# Designing a minibinder against a Georgenia STAS domain

The target is a STAS domain-containing protein from Georgenia, and the sequence shown may be just one domain of it.

Target sequence: MARAQEAGWVSVLASETATRLVLTGELDEAVIHDLRAAVDAAARRALPTEIDARNVTFMDSSSVAALTRLAARLSTRPRLIEPPELLRFLLDVTKLDEAMDVVEQDPGFVGEPLHRKPDVTPA

The binding site spans helical stretches of the target and neighbouring loops. The binder is a 66-residue minibinder with two helices.

Starting binder: MSAEARRRLFREILEELMELREEREEILGGEEEEELPPEKRERVREIAARIRELKRELLRMIEREA

Here is the predicted structure of the unmutated complex.
Amino acid sequence: MARAQEAGWVSVLASETATRLVLTGELDEAVIHDLRAAVDAAARRALPTEIDARNVTFMDSSSVAALTRLAARLSTRPRLIEPPELLRFLLDVTKLDEAMDVVEQDPGFVGEPLHRKPDVTPA
Amino acid sequence: MSAEARRRLFREILEELMELREEREEILGGEEEEELPPEKRERVREIAARIRELKRELLRMIEREA
Repeated sequence: MARAQEAGWVSVLASETATRLVLTGELDEAVIHDLRAAVDAAARRALPTEIDARNVTFMDSSSVAALTRLAARLSTRPRLIEPPELLRFLLDVTKLDEAMDVVEQDPGFVGEPLHRKPDVTPA
Repeated sequence: MSAEARRRLFREILEELMELREEREEILGGEEEEELPPEKRERVREIAARIRELKRELLRMIEREA
């Protein structure tokens, strides 16, 4: 059965007390630099960190490694919000679920997009 | 191996792991391995060995990214 593939997207929301990464679609080499930048930003803020993964459809080895590094750099366990079945299985296999807390229902987030340099896309 | 080929391999490994876990659960049906007929116990052991191999490969691929 063919399944629509969705390009990956990564964004960062920031409040004074927390950071939220919003991950969407297929997280692979096309977005790995954006993912690593988001991981770095979250780690440097050193605040409680949430990962909204409800719309993730795939993660490759590099994207899993980036989240593993984030978890290792934070002082508290990141919270993984509403992960789909594929991601839950991947976390279990890799034991990354031992470094994160899965949250079944989004508690909500009030914060602003973290500014980054404009990305000029060629036409 | 290209980045695209690595991505496909990673996906294939993950999909096989999911299929194997599902088959294992279907065979066990909530019972212990020791309670199964010999044929089913043998299949469960084969599945466990394959899962261990695939998990090792998946983890190795992730470690290379470090």

The site includes the target's loop residues Glu26, Asp28, Glu29 and Phe58 to Asp60, along with helical residues from Ser61 to Arg69 and from Glu85 to Leu96.

All structures and binding effects here are computed predictions, and none has been measured. Each step alters the binder and compares the variant with the incumbent, the best design so far.

## Step 1: p.Arg21Met

Problem: Arg21, in helix 1, lies against target Phe89 and forms a salt bridge with target Asp92. Rank p.Arg21Met against the incumbent: which is predicted to bind more strongly?

Solution: The incumbent is predicted to bind more strongly. Methionine keeps the Phe89 contact but has no charge to pair with Asp92, which probably explains the loss.

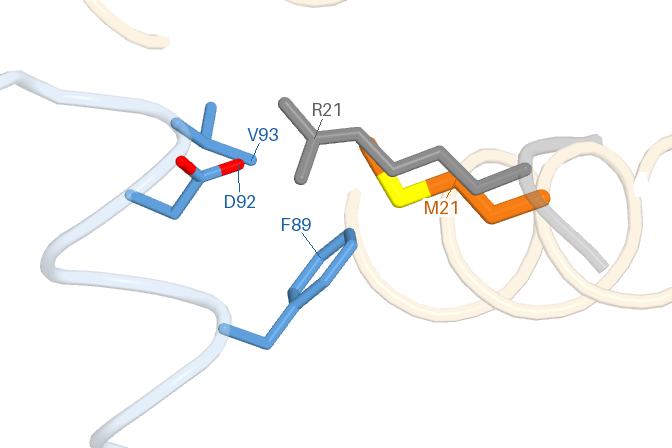
The p.Arg21Met substitution near target Phe89, Asp92 and Val93, with the old side chain gray, the new one orange and target residues blue. Throughout, dashed lines are the polar contacts of just the one model drawn; some don't hold up in repeat predictions, and the text doesn't count them.

## Step 2: p.Leu14Phe

Problem: Leu14, in helix 1, sits against target Leu86, Phe89 and Leu90. If the binder carried p.Leu14Phe, would its predicted binding strengthen?

Solution: No, it is predicted to weaken, so leucine stays. The ring keeps those neighbours and also reaches target Phe58 and Val93. The contacts do not explain the drop, though a rigid ring may fit less comfortably here.

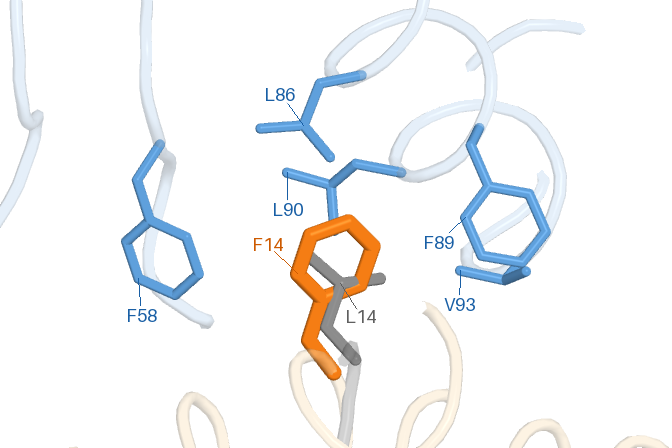
The p.Leu14Phe substitution with target Phe58, Leu86, Phe89, Leu90 and Val93.

## Step 3: p.Ala66Met

Problem: Ala66, the binder's last residue, lies just past helix 2 and only grazes target Arg69. Where does p.Ala66Met land relative to the incumbent?

Solution: Above it in predicted binding, so Met66 is carried forward. It rests against target Ala65, Thr68 and Arg69, and makes a backbone hydrogen bond with Arg69. The longer side chain probably covers surface that alanine cannot reach.

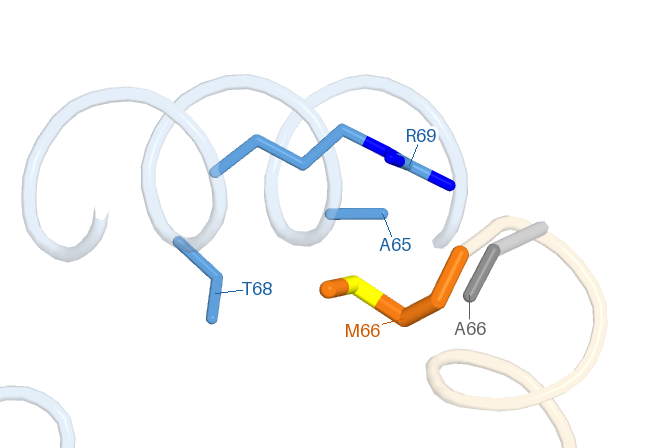
The p.Ala66Met substitution with target Ala65, Thr68 and Arg69.

## Step 4: p.Phe10Thr

Problem: Phe10, in helix 1, contacts target Met59, Asp60, Ser61 and Leu90. Following p.Phe10Thr, how does predicted binding compare with the incumbent's?

Solution: It is predicted to be far worse, and Phe10 stays. Threonine touches only target Phe58 and Asp60. This small, polar side chain likely leaves empty much of the space the ring fills.

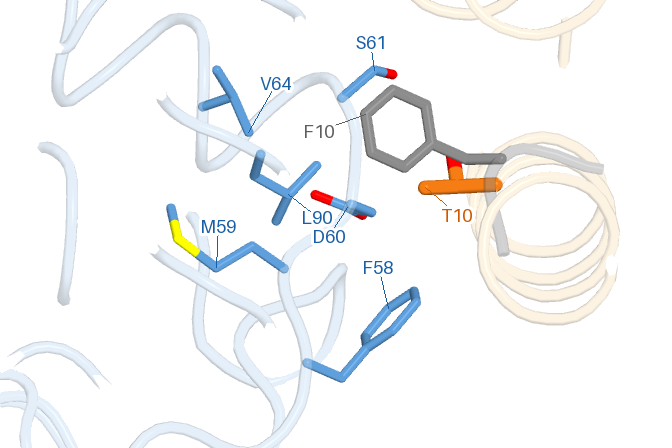
The p.Phe10Thr substitution with target Phe58 to Ser61, Val64 and Leu90.

## Step 5: p.Ala3His

Problem: Ala3, near the start of helix 1, hardly reaches target Glu29. Suppose p.Ala3His were present. Would the binder be predicted to become poorer?

Solution: No, it is predicted to become better, and His3 joins the incumbent. Histidine leans against Glu29. A larger polar side chain may suit this acidic loop, although that is thin evidence for a cause.

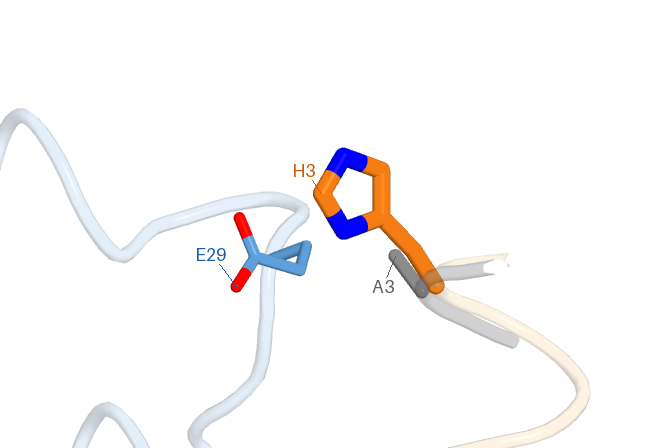
The p.Ala3His substitution beside target Glu29.

## Step 6: p.Lys55Gly

Problem: Lys55, in helix 2, rests on target Val93. How does predicted binding shift, if at all, with p.Lys55Gly?

Solution: The prediction shifts upward, and Gly55 is kept. Glycine only skims target Val93 and Thr94, but other contacts rearrange. Binder Met18 gains target Leu86, binder Arg21 gains target Glu85, and binder Leu58 moves from Val93 to Thr94, while binder Leu14 loses target Phe89. Removing the long side chain may let the helices settle differently.

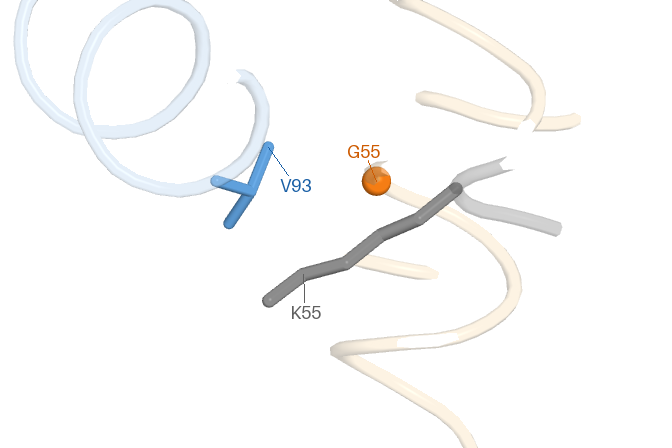
The p.Lys55Gly substitution beside target Val93.

## Step 7: p.Ile62Tyr

Problem: Ile62, in helix 2, nestles among target Ser61, Val64, Ala65 and Leu96. Between p.Ile62Tyr and the incumbent, which is predicted to bind more strongly?

Solution: The incumbent, by a wide predicted margin. Tyrosine hydrogen-bonds to target Thr68 and touches Val64, Ala65 and Thr94, but loses Ser61 and Leu96. Contacts along binder helix 1 change too, suggesting that the bulky ring displaces the binder.

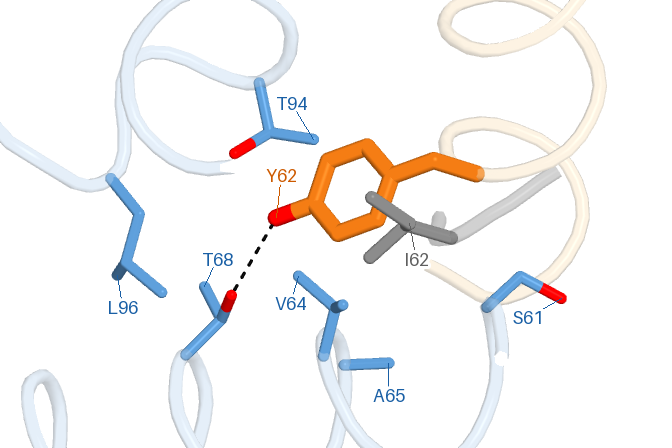
The p.Ile62Tyr substitution with target Ser61, Val64, Ala65, Thr68, Thr94 and Leu96.

## Step 8: p.Glu65Asp

Problem: Glu65, ending helix 2, touches target Ser61 and Ser62 and makes a backbone hydrogen bond with target Arg69. Would p.Glu65Asp strengthen predicted binding?

Solution: No, predicted binding stays about the same, and Glu65 remains. Aspartate keeps those contacts and adds hydrogen bonds to Ser61 and the backbone of Ser62. Such bonds may gain little because they replace bonds to water.

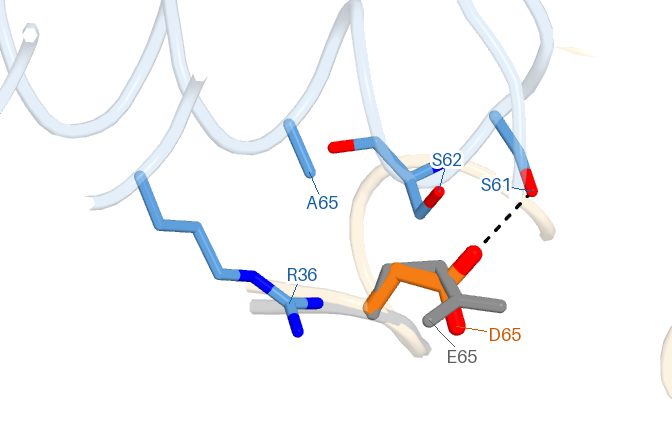
The p.Glu65Asp substitution with target Arg36, Ser61, Ser62 and Ala65.

## Step 9: p.Phe10Leu

Problem: In the current incumbent, Phe10 contacts target Phe58, Asp60, Ser61 and Leu90. Where does p.Phe10Leu land?

Solution: Far below the incumbent in predicted binding, so it is dropped. Leucine keeps the loop and Ser61 contacts but misses Leu90, as threonine does. Hydrophobicity alone seems insufficient without the ring's reach and flat shape.

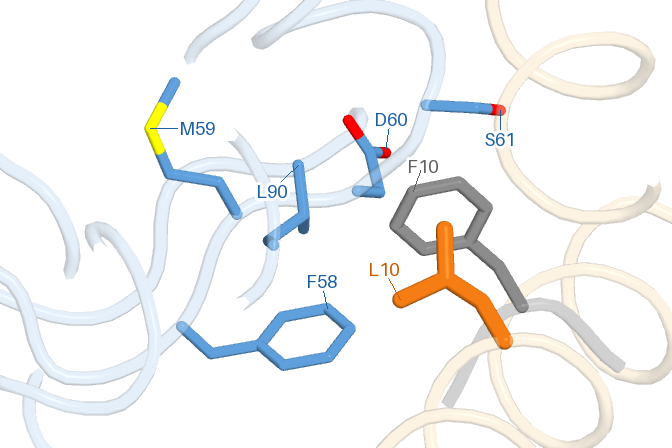
The p.Phe10Leu substitution with target Phe58 to Ser61 and Leu90.

## Step 10: p.Phe10Val

Problem: Phe10 spans the gap between the target's Phe58 loop and Leu90. Following p.Phe10Val, how does predicted binding compare?

Solution: It is predicted to be far worse, and the incumbent stands. The variant has no reliable bound position, so its contacts cannot be described. Valine is presumably too short to span the gap.

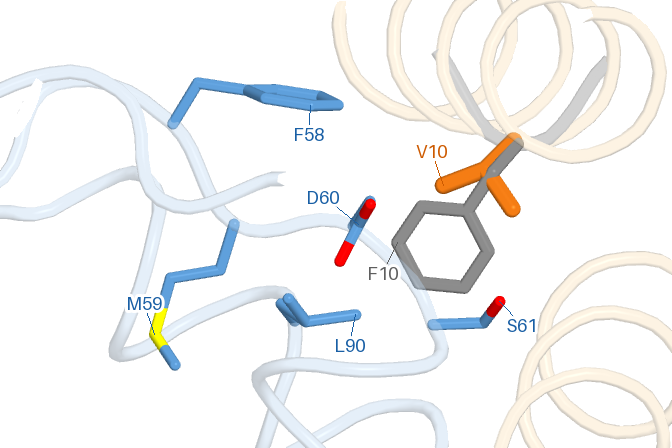
The p.Phe10Val variant laid onto the earlier design's pose, with target Phe58 to Ser61 and Leu90.

## Step 11: p.Leu17Lys

Problem: Leu17, in helix 1, lies on target Phe89. Suppose p.Leu17Lys were present. Would predicted binding be poorer?

Solution: Yes, it is predicted to be much poorer, and Leu17 stays. Lysine touches target Val93 instead of Phe89, and binder Leu58 and Leu59 both lose target Thr94. A charged group is probably costly on this nonpolar patch.

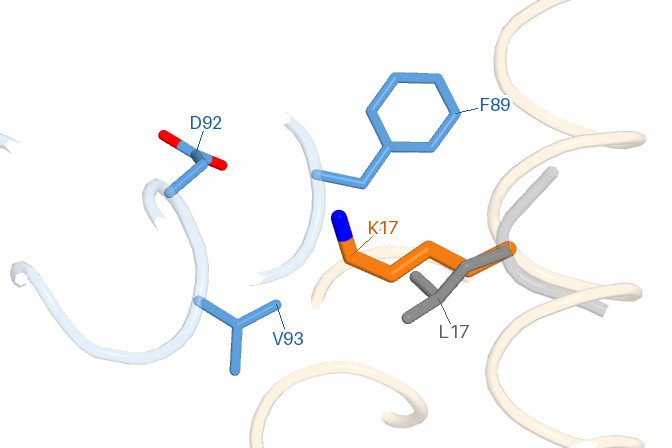
The p.Leu17Lys substitution with target Phe89, Asp92 and Val93.

## Step 12: p.Leu59Asn

Problem: Leu59, in helix 2, contacts target Thr94 and Leu96. Which way does predicted binding move with p.Leu59Asn, if it moves?

Solution: The prediction moves downward, so the incumbent holds. Asparagine still touches Thr94 and hydrogen-bonds to its backbone, but neither it nor binder Ile62 reaches Leu96. The new bond apparently cannot replace that hydrophobic packing.

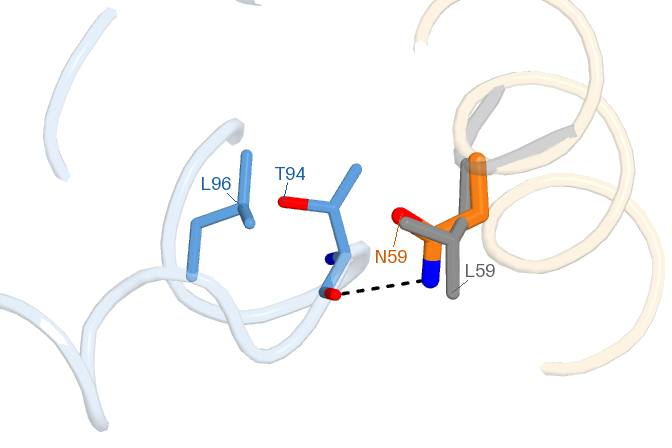
The p.Leu59Asn substitution with target Thr94 and Leu96.

## Step 13: p.Phe10Arg

Problem: The Phe10 ring sits among target Phe58, Asp60, Ser61 and Leu90. Rank p.Phe10Arg against the incumbent: which has the stronger predicted binding?

Solution: The incumbent is predicted to bind far more strongly. The variant cannot be placed on the target with confidence. Arginine has length, and target Asp60 is close, but a flexible charged chain is probably a poor stand-in for a nonpolar ring.

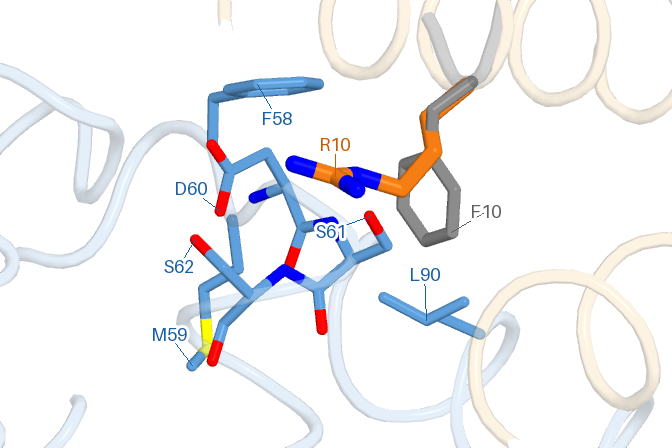
The p.Phe10Arg variant laid onto the earlier design's pose, with target Phe58 to Ser62 and Leu90.

## Step 14: p.Leu59Val

Problem: Leu59 rests against target Thr94 and Leu96. If the binder carried p.Leu59Val, would predicted binding get stronger?

Solution: No, it is expected to weaken, and Leu59 stays. Valine keeps Thr94, but both it and binder Ile62 lose Leu96, just as with asparagine. The position seems to need leucine's reach as well as its nonpolar character.

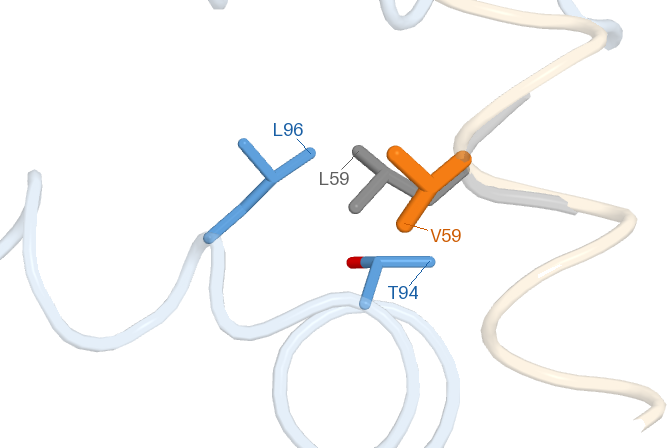
The p.Leu59Val substitution with target Thr94 and Leu96.

## Step 15: p.Arg7Lys and p.Arg21Lys

Problem: In helix 1, Arg7 forms salt bridges with target Glu26 and Asp28 and touches target Phe58. Arg21 now pairs with target Glu85 and lies on target Phe89. Where does a variant with both p.Arg7Lys and p.Arg21Lys land?

Solution: Above the incumbent in predicted binding, so both substitutions are carried forward. The lysines preserve the arginines' contacts. Binder Met18 gains target Glu85, while binder Glu25 comes near that same negative charge. These changes do not clearly explain the gain, and neither substitution can be credited alone.

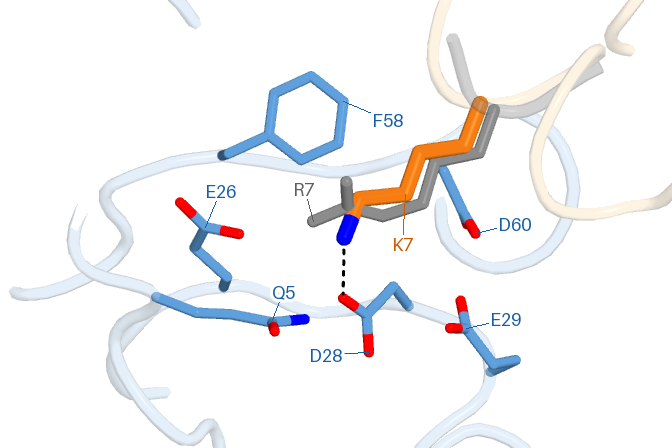
The p.Arg7Lys substitution with target Gln5, Glu26, Asp28, Glu29, Phe58 and Asp60.

## Step 16: p.Lys21Pro

Problem: Lys21 forms a salt bridge with target Glu85 and rests on target Phe89. Following p.Lys21Pro, how does the binder compare with the incumbent?

Solution: It is predicted to bind far worse, so Lys21 stays. Proline makes no lasting target contact, binder Leu17 loses target Val93, and binder Ile51 loses Phe89. Like methionine, proline removes the charge, and it probably distorts helix 1 as well.

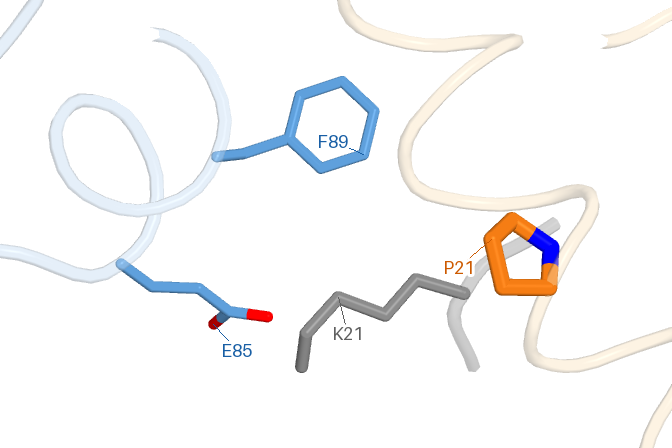
The p.Lys21Pro substitution with target Glu85 and Phe89.

## Step 17: p.His3Ala

Problem: His3 leans on target Glu29. Suppose p.His3Ala restored the original residue. Would predicted binding become poorer?

Solution: No, it is predicted to be about as good as before, and the incumbent keeps His3. Alanine now touches Glu29 too. The benefit in step 5 may therefore depend on the surrounding design, and histidine does not appear essential.

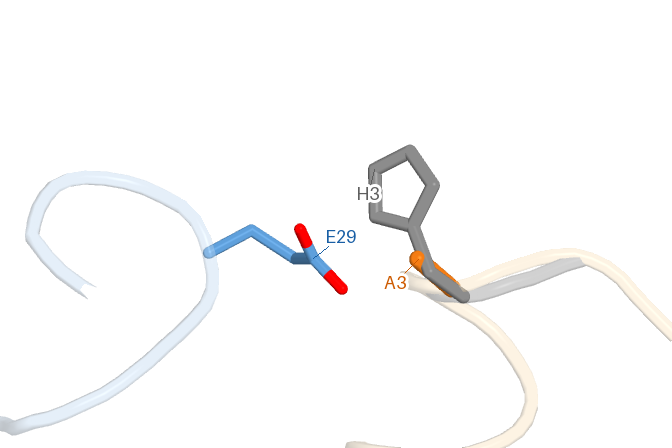
The p.His3Ala substitution beside target Glu29.

## Step 18: p.Leu58Tyr

Problem: Leu58, in helix 2, only brushes target Leu90, Val93 and Thr94. How does predicted binding shift, if at all, with p.Leu58Tyr?

Solution: The prediction shifts sharply downward, and Leu58 stays. Tyrosine presses against Leu90 and Thr94, but binder Phe10 and Leu14 lose Leu90, and binder Leu17 loses Val93. The ring likely crowds helix 1 away from its partners.

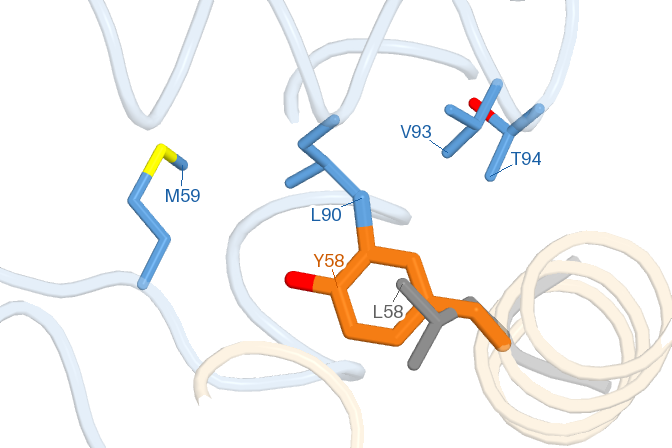
The p.Leu58Tyr substitution with target Met59, Leu90, Val93 and Thr94.

## Step 19: p.Glu65Lys

Problem: Glu65 contacts target Ser61 and Ser62, with a backbone hydrogen bond to target Arg69. Between p.Glu65Lys and the incumbent, which is predicted to bind more strongly?

Solution: Neither, as they look equivalent in the prediction, and Glu65 remains. Lysine makes the same contacts despite its opposite charge. Together with the aspartate result, this suggests that charge matters little here.

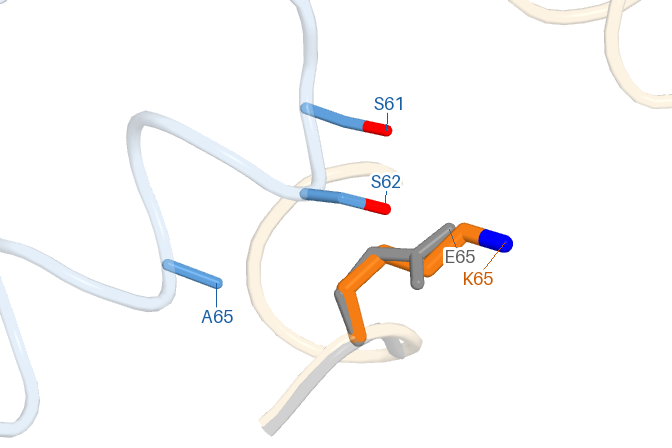
The p.Glu65Lys substitution with target Ser61, Ser62 and Ala65.

## The resulting design

The best design overall comes from step 15 and carries p.Ala3His, p.Arg7Lys, p.Arg21Lys, p.Lys55Gly and p.Ala66Met. It is predicted to bind far better than the starting binder, and its interface is modelled with confidence.

Final binder: MSHEARKRLFREILEELMELKEEREEILGGEEEEELPPEKRERVREIAARIRELGRELLRMIEREM

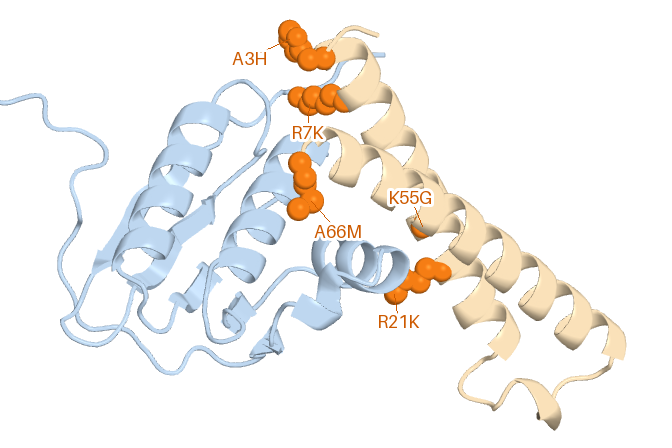
The final complex, with the target pale blue, the binder pale orange and side chains that differ from the start as orange spheres.

## What this target wants from a binder

The predictions favor a closely fitted hydrophobic centre. Binder Phe10 links the target's Phe58 loop to Leu90, and every replacement tried is predicted to be far worse. Binder Leu14 and Leu17 cover target Leu86, Phe89, Leu90 and Val93, supported by binder Met18 and Ile51, which are not varied here. In helix 2, binder Leu59 and Ile62 supply aliphatic side chains that reach target Leu96.

Around that centre, the predictions favor positive residues facing the target's acids: binder Lys7 and Arg11 toward Glu26 and Asp28, and binder Lys21 toward Glu85. They also prefer glycine to lysine at binder position 55, and methionine to alanine at 66. Binder positions 3 and 65 appear tolerant.

The predictions argue against aromatic rings at binder positions 14, 58 and 62, lysine at 17, shorter side chains at 59, and losing the charge at 21, especially to proline. They favor preserving the existing hydrophobic fit over adding a contact or hydrogen bond that disturbs it.